Redesigning a nanobody against UPF0434 protein F2645_08485

The target was UPF0434 protein F2645_08485 from an Actinomycetes bacterium, or possibly one domain of it. Its site was a largely hydrophobic surface formed by a helix near the N terminus and neighbouring loops.

Target sequence: MNIDPALLTILACPEDKGPLWFVESENLLFNPRLQRLYPVIDGIPVMLIQESSAVTDTEAQRLQGIITSQGLNPTF

Starting nanobody: QVKLEESGGGLVQAGGSLRLSCAASGRTSSIDITGWFRQTPGKERELVAAITLEDGGTHYADSVKGRFTISRDNAKSTVYLQMNSLKPEDTAVYYCAAVAVSESRIYWGPGTQVTVSS

The two are predicted to dock like this:
């Protein structure tokens, strides 16, 4: 599922208002500052704190590795 | 549907100021974020500033921080971009955008030209 790139550039984390990284292969938006994930379901970003998930340090490092290896940019 | 109309663009000298307005009409209750993008010929639209309607949180492109301010008038469903200390590199077509996150939809205005002369 494709999200409009312009929509991605305007999204902010609902908790800290900072940028997010869209990890398309995992269908998620990642906040590395708070170690939180926001799911993308059927191309719809679920930008609700109550629908977000915390991740372990190990999982956060794995996601950071994907971001780095694929050269992913933040939403802003 | 949501309709957006920009106004306030024009020609201004470097160092000057402009205030853009974006009026939203139609089914605006689903809109979560409103913002401004800009585009120069041959380049993609880039985000300039955004405001989250629920809590008024804002963010800006690094190139405009400290010079531009986004705000809104909740009573009129109008969003503003105050552009101060304008530079020739700010010359672009400025587009208002409104996002319905739950629909994964972005709506665009027709754009307004801002030209900053040296």
């Amino acid at each position: 599922m494709n999200i409009d790139p312009a929509l991605l550039t305007i999204l902010a984390c609902p908790e800290d208002k900072g940028p997010l990284w869209f990890v398309e292969s995992e269908n998620l938006l990642f906040n590395p500052r708070l170690q939180r994930l926001y799911p993308v379901i059927d191309g719809i970003p679920v930008m609700l704190i109550q629908e977000s998930s915390a991740v372990t340090d190990t999982e956060a490092q794995r996601l950071q590795g994907i971001i780095t290896s694929q050269g992913l940019n933040p939403t802003f | 549907q949501v309709k957006l109309e920009e106004s306030g663009g024009g020609l201004v000298q470097a160092g000057g100021s402009l205030r853009l307005s974006c009026a939203a009409s139609g089914r605006t209750s689903s809109i979560d974020i409103t913002g401004w993008f800009r585009q120069t010929p041959g380049k993609e639209r880039e985000l300039v500033a955004a405001i989250t309607l629920e809590d008024g949180g804002t963010h800006y492109a690094d190139s405009v921080k400290g010079r531009f301010t986004i705000s809104r008038d909740n009573a009129k469903s109008t969003v503003y971009l105050q552009m101060n200390s304008l530079k020739p590199e700010d010359t672009a077509v400025y587009y208002c955008a409104a996002v319905a996150v739950s629909e994964s939809r972005i709506y665009w205005g027709p754009g307004t030209q801002v030209t900053v002369s040296s």

Nothing was assayed, so all structures and effects on binding here are a model's predictions. Residues are numbered sequentially along each chain, without an antibody numbering scheme, and every change was made to the binder.

Initially, the binder's Ile33, Phe37, Leu47, Ala50 and Val99 surrounded Ile10 in the target's helix, while its Phe37, Ile106 and Trp108 covered target Ala6. The binding loops CDR2 and CDR3 reached the target's loops. Each mutant was built from the best design so far and compared with it.

Mutant 1. Changing aspartate 55 to isoleucine and valine 101 to threonine likely disfavored complex formation strongly. Asp55 in CDR2 had formed a salt bridge with target Lys17, and Val101 in CDR3 had packed against target Pro45 and Met47. The mutant could not be placed reliably, but losing a charge pair or putting a hydroxyl against nonpolar residues could each be costly.

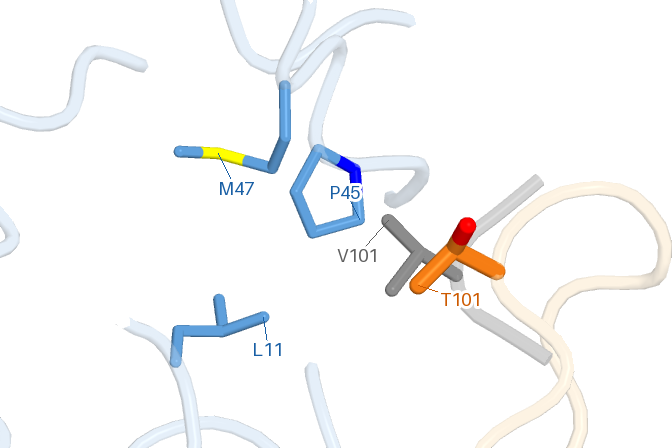
Valine 101 to threonine, overlaid on the earlier pose near target Leu11, Pro45 and Met47, with the old side chain gray, the new orange and target residues blue. Each close-up shows one of several predicted models, with close polar atoms joined by dashes; only those that persist from model to model count as bonds in the text.

Mutant 2. The form with histidine 59 to tryptophan and serine 102 to tryptophan was predicted to grip the target far less tightly. His59 in CDR2 had rested on target Phe76, while Ser102 in CDR3 only grazed target Ile44. No dependable pose emerged, perhaps because one or both bulky rings lacked room.

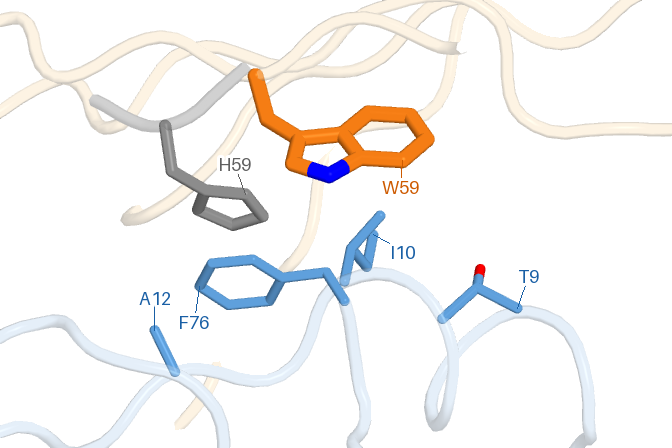
Histidine 59 to tryptophan, with target Thr9, Ile10, Ala12 and Phe76.

Mutant 3. With isoleucine 33 to phenylalanine and glycine 35 to alanine in place, the binder appeared in the model to fall far behind the best design so far. Both CDR1 positions had faced target Ile10, Ile33 closely and Gly35 marginally. The new arrangement was uncertain, though enlarging both may have crowded the hollow receiving Ile10.

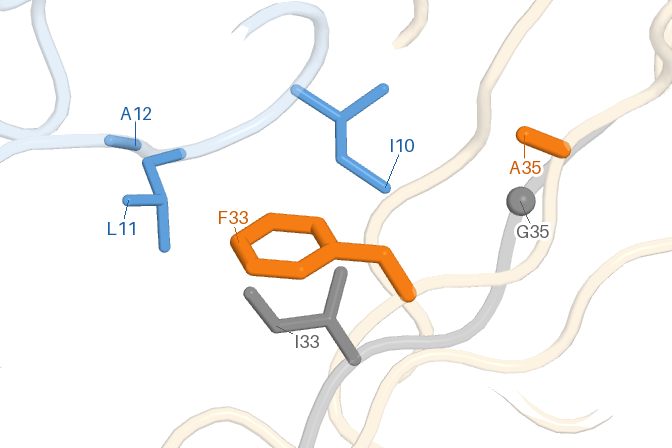
Isoleucine 33 to phenylalanine and glycine 35 to alanine, with target Ile10, Leu11 and Ala12.

Mutant 4. Changing isoleucine 33 to glutamine and valine 101 to alanine likely disfavored complex formation, plainly but less severely than the preceding changes. The first brought a polar amide beside target Ile10, and the second shortened the side chain against target Pro45 and Met47. Weaker hydrophobic packing is a plausible cause, without a reliable pose to confirm it.

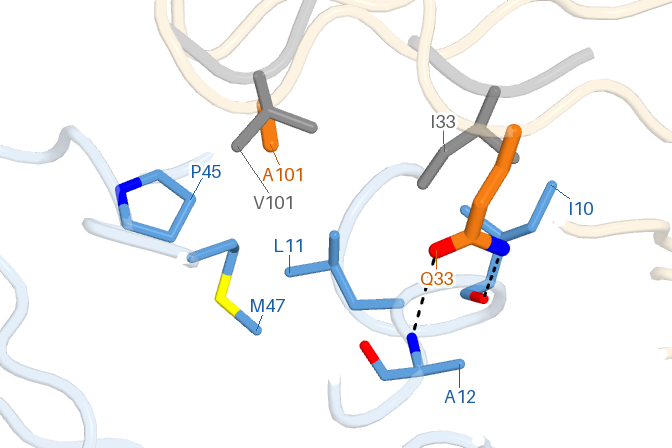
Isoleucine 33 to glutamine and valine 101 to alanine, with target Ile10, Pro45 and Met47.

Mutant 5. The form with aspartate 55 to glutamate and serine 104 to glycine was expected to grip far less tightly. Ser104 in CDR3 had hydrogen-bonded to the backbone of target Gly43 and packed against target Ile44. Glycine lacks that side chain, while glutamate keeps the charge that paired with target Lys17 but reaches farther. The model found no convincing fit, and either change could be responsible.

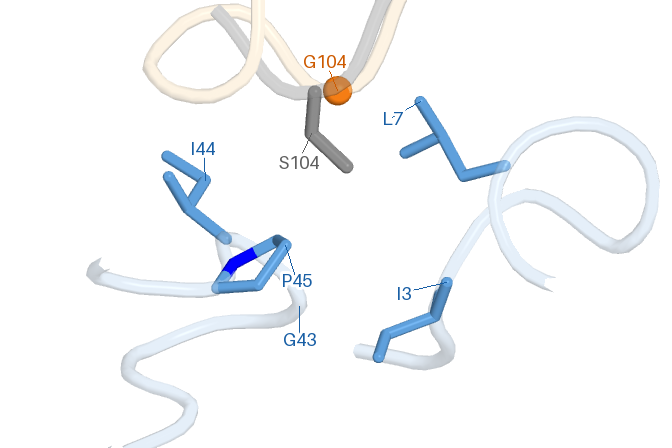
Serine 104 to glycine, with target Gly43, Ile44 and Pro45.

Mutant 6. With histidine 59 to tryptophan and serine 104 to leucine, the binder's predicted binding fell well below that of the best design so far. Leucine might seem to suit target Ile44, but it has no hydroxyl to offer the target's Gly43 backbone. The pose was unresolved, and since Trp59 had already appeared in a poor mutant, leucine's own effect remained unclear.

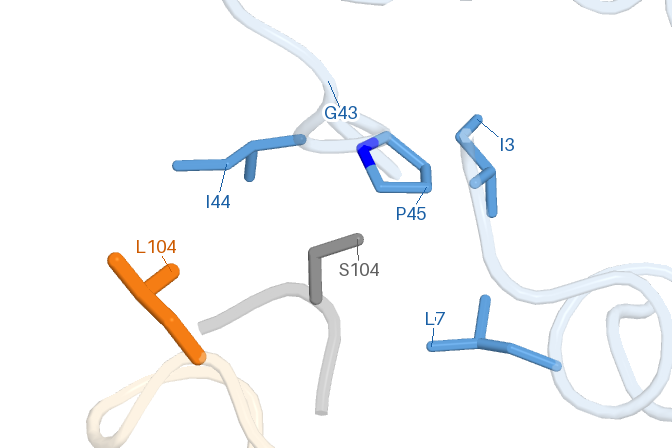
Serine 104 to leucine, overlaid on the earlier pose near target Gly43 and Ile44.

Mutant 7. Changing glycine 35 to serine and isoleucine 106 to leucine likely disfavored complex formation by a wide margin. Ile106 in CDR3 had lain against target Asp4 and Ala6, and no trustworthy new contacts were obtained. As in mutant 3, position 35 had gained a side chain, which suggested that space beside target Ile10 was tight.

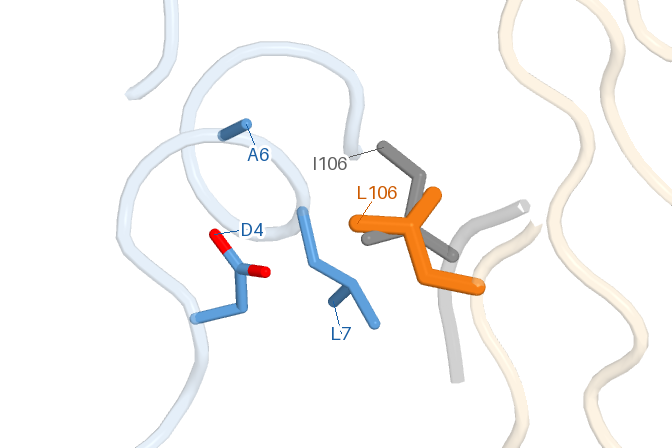
Isoleucine 106 to leucine, overlaid on the earlier pose near target Asp4, Ala6 and Leu7.

Mutant 8. The form with threonine 52 to tyrosine and isoleucine 106 to leucine was predicted to grip more tightly. Thr52 in CDR2 had made no lasting contact, whereas Tyr52 reached target Ala12 and hydrogen-bonded to the backbone of target Ile10. Leu106 packed on target Ala6 and Leu7 in place of Asp4 and Ala6, a more hydrophobic pairing. Credit could not be divided, but leucine's presence here cast further suspicion on Ser35 in mutant 7. Both changes were kept.

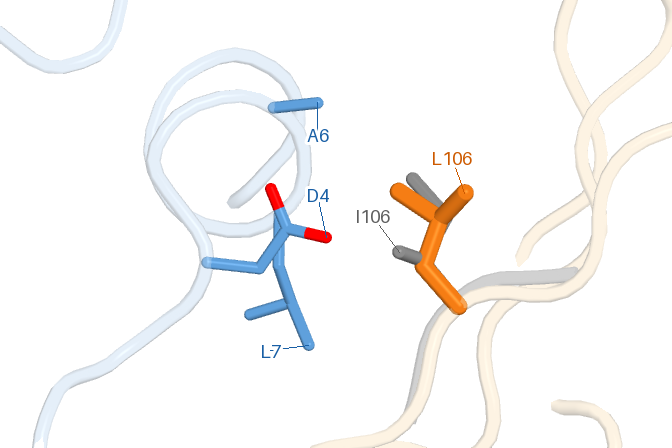
Isoleucine 106 to leucine, with target Asp4, Ala6 and Leu7.

Mutant 9. With tyrosine 52 to threonine and valine 101 to threonine, the binder appeared in the prediction to underperform the best design so far badly. The reversion removed the ring that had reached the target's Ile10 backbone and Ala12, while Thr101 again made the partner of target Pro45 and Met47 more polar. Either could explain the lack of a credible pose.

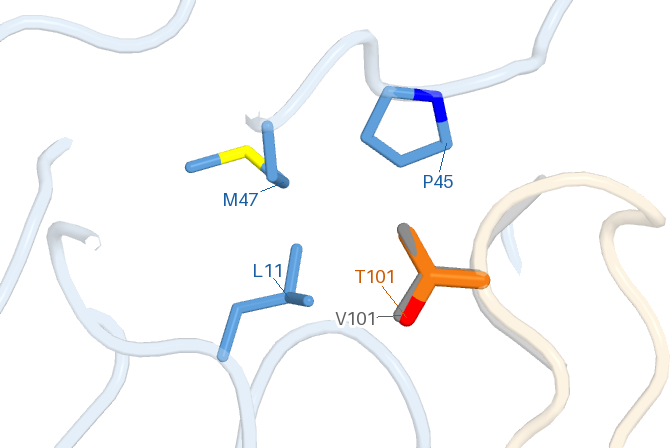
Valine 101 to threonine, overlaid on the earlier pose near target Leu11, Pro45 and Met47.

Mutant 10. Changing tyrosine 52 to methionine and aspartate 55 to glutamine likely disfavored complex formation heavily. Methionine cannot reproduce tyrosine's hydrogen bond to the target's Ile10 backbone, and neutral glutamine cannot form a salt bridge with target Lys17. The mutant's position was indeterminate, consistent with CDR2 losing both polar anchors.

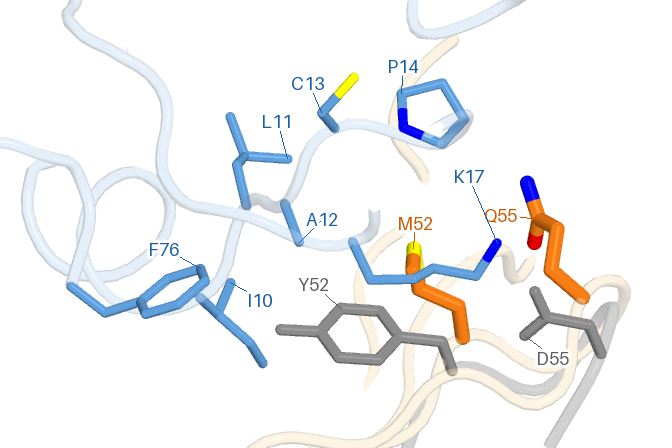
Tyrosine 52 to methionine and aspartate 55 to glutamine, with target Ile10, Ala12 and Lys17.

Mutant 11. The form with tyrosine 52 to arginine and serine 104 to threonine was modelled as gripping much less tightly. Arginine replaced the ring on target Ala12 with a flexible, positive side chain, and threonine added a methyl group beside the hydroxyl that had bonded to target Gly43. Repulsion from target Lys17 or crowding near Gly43 was conceivable, but the pose was too uncertain to tell.

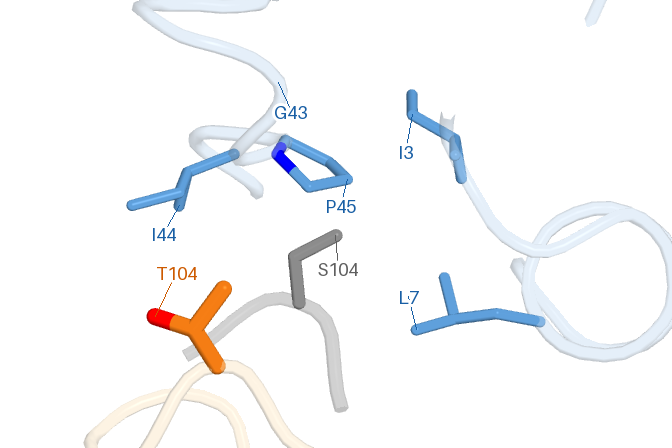
Serine 104 to threonine, overlaid on the earlier pose near target Gly43 and Ile44.

Mutant 12. With tyrosine 52 to phenylalanine and valine 101 to leucine, the binder was predicted to trail the best design so far by a long way. Phe52 still packed on target Ala12 but lost the hydrogen bond to target Ile10, while Leu101 kept target Met47 and lost Pro45. Phenylalanine is tyrosine without its hydroxyl, so that group may have mattered, although the accompanying change prevented a clean test.

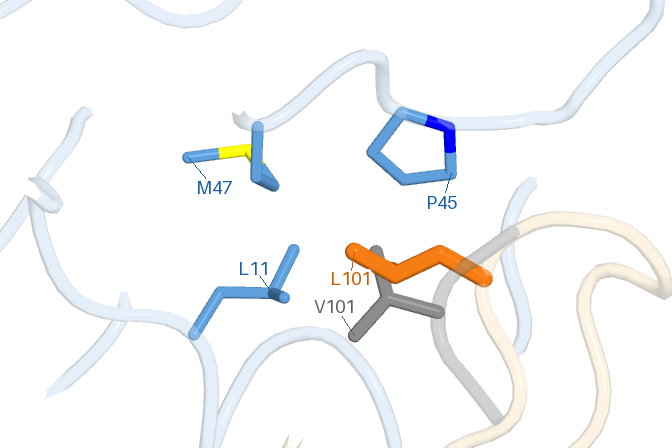
Valine 101 to leucine, with target Leu11, Pro45 and Met47.

Mutant 13. Changing glycine 57 to phenylalanine and threonine 58 to alanine likely favored complex formation. Neither CDR2 position had touched the target consistently. Ala58 still did not, but Phe57 packed against target Lys17, whose long side chain suits an aromatic ring. The interface also shifted: Tyr52 gained a hydrogen bond to the target's Ala12 backbone, and His59 gained packing and a backbone hydrogen bond at target Ile10. Meanwhile, binder Leu47 left target Ile10 and binder Val101 left target Pro45. Either change may have helped reseat the loop, and both were carried forward.

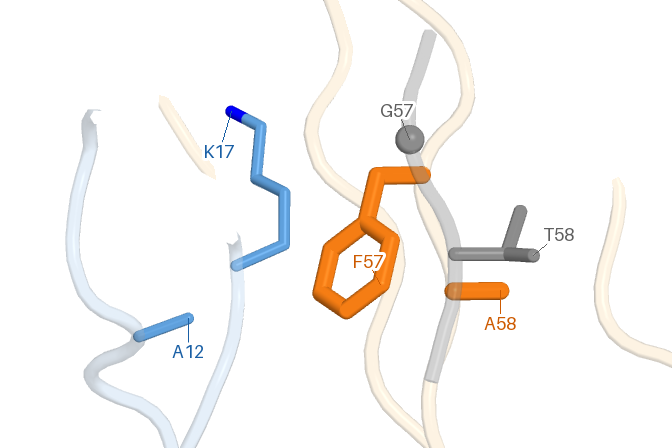
Glycine 57 to phenylalanine and threonine 58 to alanine, with target Ala12 and Lys17.

Mutant 14. The form with aspartate 55 to asparagine and phenylalanine 57 to leucine was expected to grip far less tightly. Both original residues had engaged target Lys17, one by charge and the other by packing. Their replacements offered neither charge nor ring, which may explain why no well-defined complex was obtained.

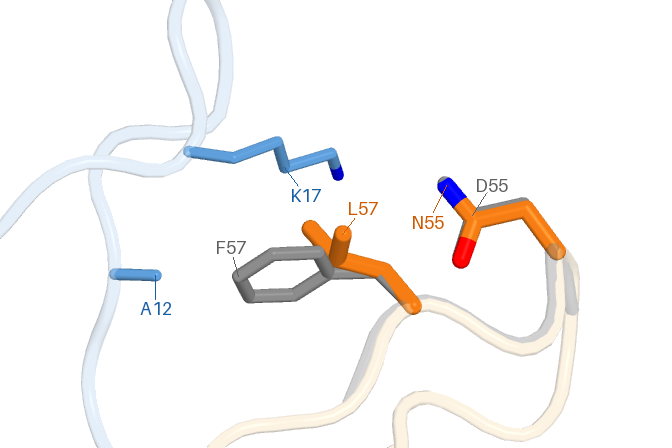
Aspartate 55 to asparagine and phenylalanine 57 to leucine, overlaid on the earlier pose near target Ala12 and Lys17.

Mutant 15. With histidine 59 to glutamine and serine 102 to glycine, the binder appeared in the model to fall well short of the best design so far. His59 had been hydrogen-bonding to target Ile10 and packing on Ile10 and Phe76, while Ser102 only brushed target Ile44. The new pose was unreliable. Glutamine may have missed the ring's snug fit, or glycine may have loosened CDR3.

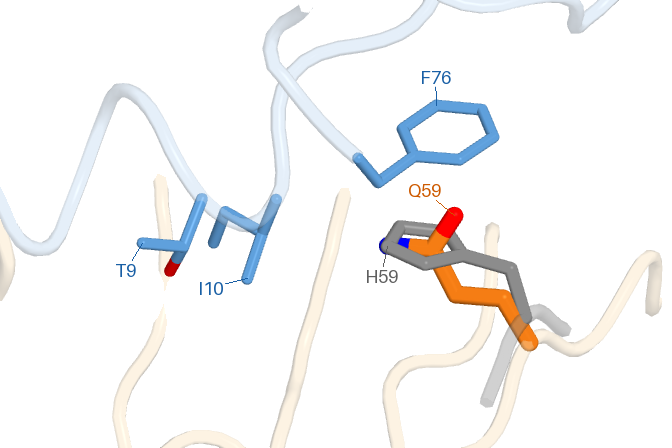
Histidine 59 to glutamine, with target Thr9, Ile10 and Phe76.

Mutant 16. Changing alanine 100 to isoleucine and valine 101 to leucine likely favored complex formation. Position 100 in CDR3 made no persistent contact before or after, and Leu101 traded valine's packing on target Met47 for light touches on target Leu7, Leu11, Ile44 and Met47. These contacts did not explain the gain. Leucine's acceptability here pointed further toward Phe52 as the problem in mutant 12, though the backgrounds differed. Both changes were retained.

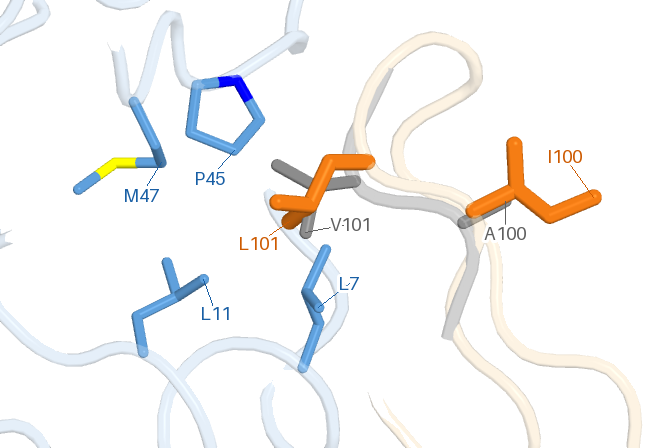
Alanine 100 to isoleucine and valine 101 to leucine, with target Leu7, Leu11, Pro45 and Met47.

Mutant 16 was the best design overall, carrying Tyr52, Phe57, Ala58, Ile100, Leu101 and Leu106. It was predicted to bind far better than the starting nanobody, with moderate confidence in its interface.

Final nanobody: QVKLEESGGGLVQAGGSLRLSCAASGRTSSIDITGWFRQTPGKERELVAAIYLEDGFAHYADSVKGRFTISRDNAKSTVYLQMNSLKPEDTAVYYCAAVILSESRLYWGPGTQVTVSS

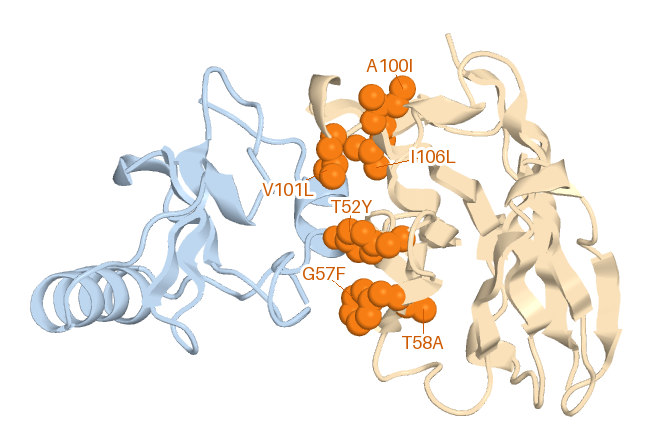
The final complex, with the target pale blue, the binder pale orange and side chains differing from the start as orange spheres.

Because changes always came in pairs, the preferences of single positions remain inferences. The predictions favored hydrophobic cover for the target's helix: binder Ile33, Phe37 and Ala50 around Ile10, and binder Phe37, Leu47, Val99, Leu106 and Trp108 along Ala6, Leu7 and Thr9. They also favored side chains that hydrogen-bond to the target's backbone, namely binder Tyr52 at Ile10 and Ala12, binder His59 at Ile10, and the small binder Ser104 at Gly43. Target Lys17 was best served by the negative charge of binder Asp55 together with the ring of binder Phe57, and the patch around target Met47 by valine or leucine at binder position 101.

On the same predictions, a designer should be wary of enlarging binder Gly35, putting polar groups at binder positions 33 or 101, or adding bulky rings at 33, 59 or 102. Every mutant that replaced the binder's Tyr52, Asp55, His59 or Ser104 fared much worse, even when the substitution was conservative.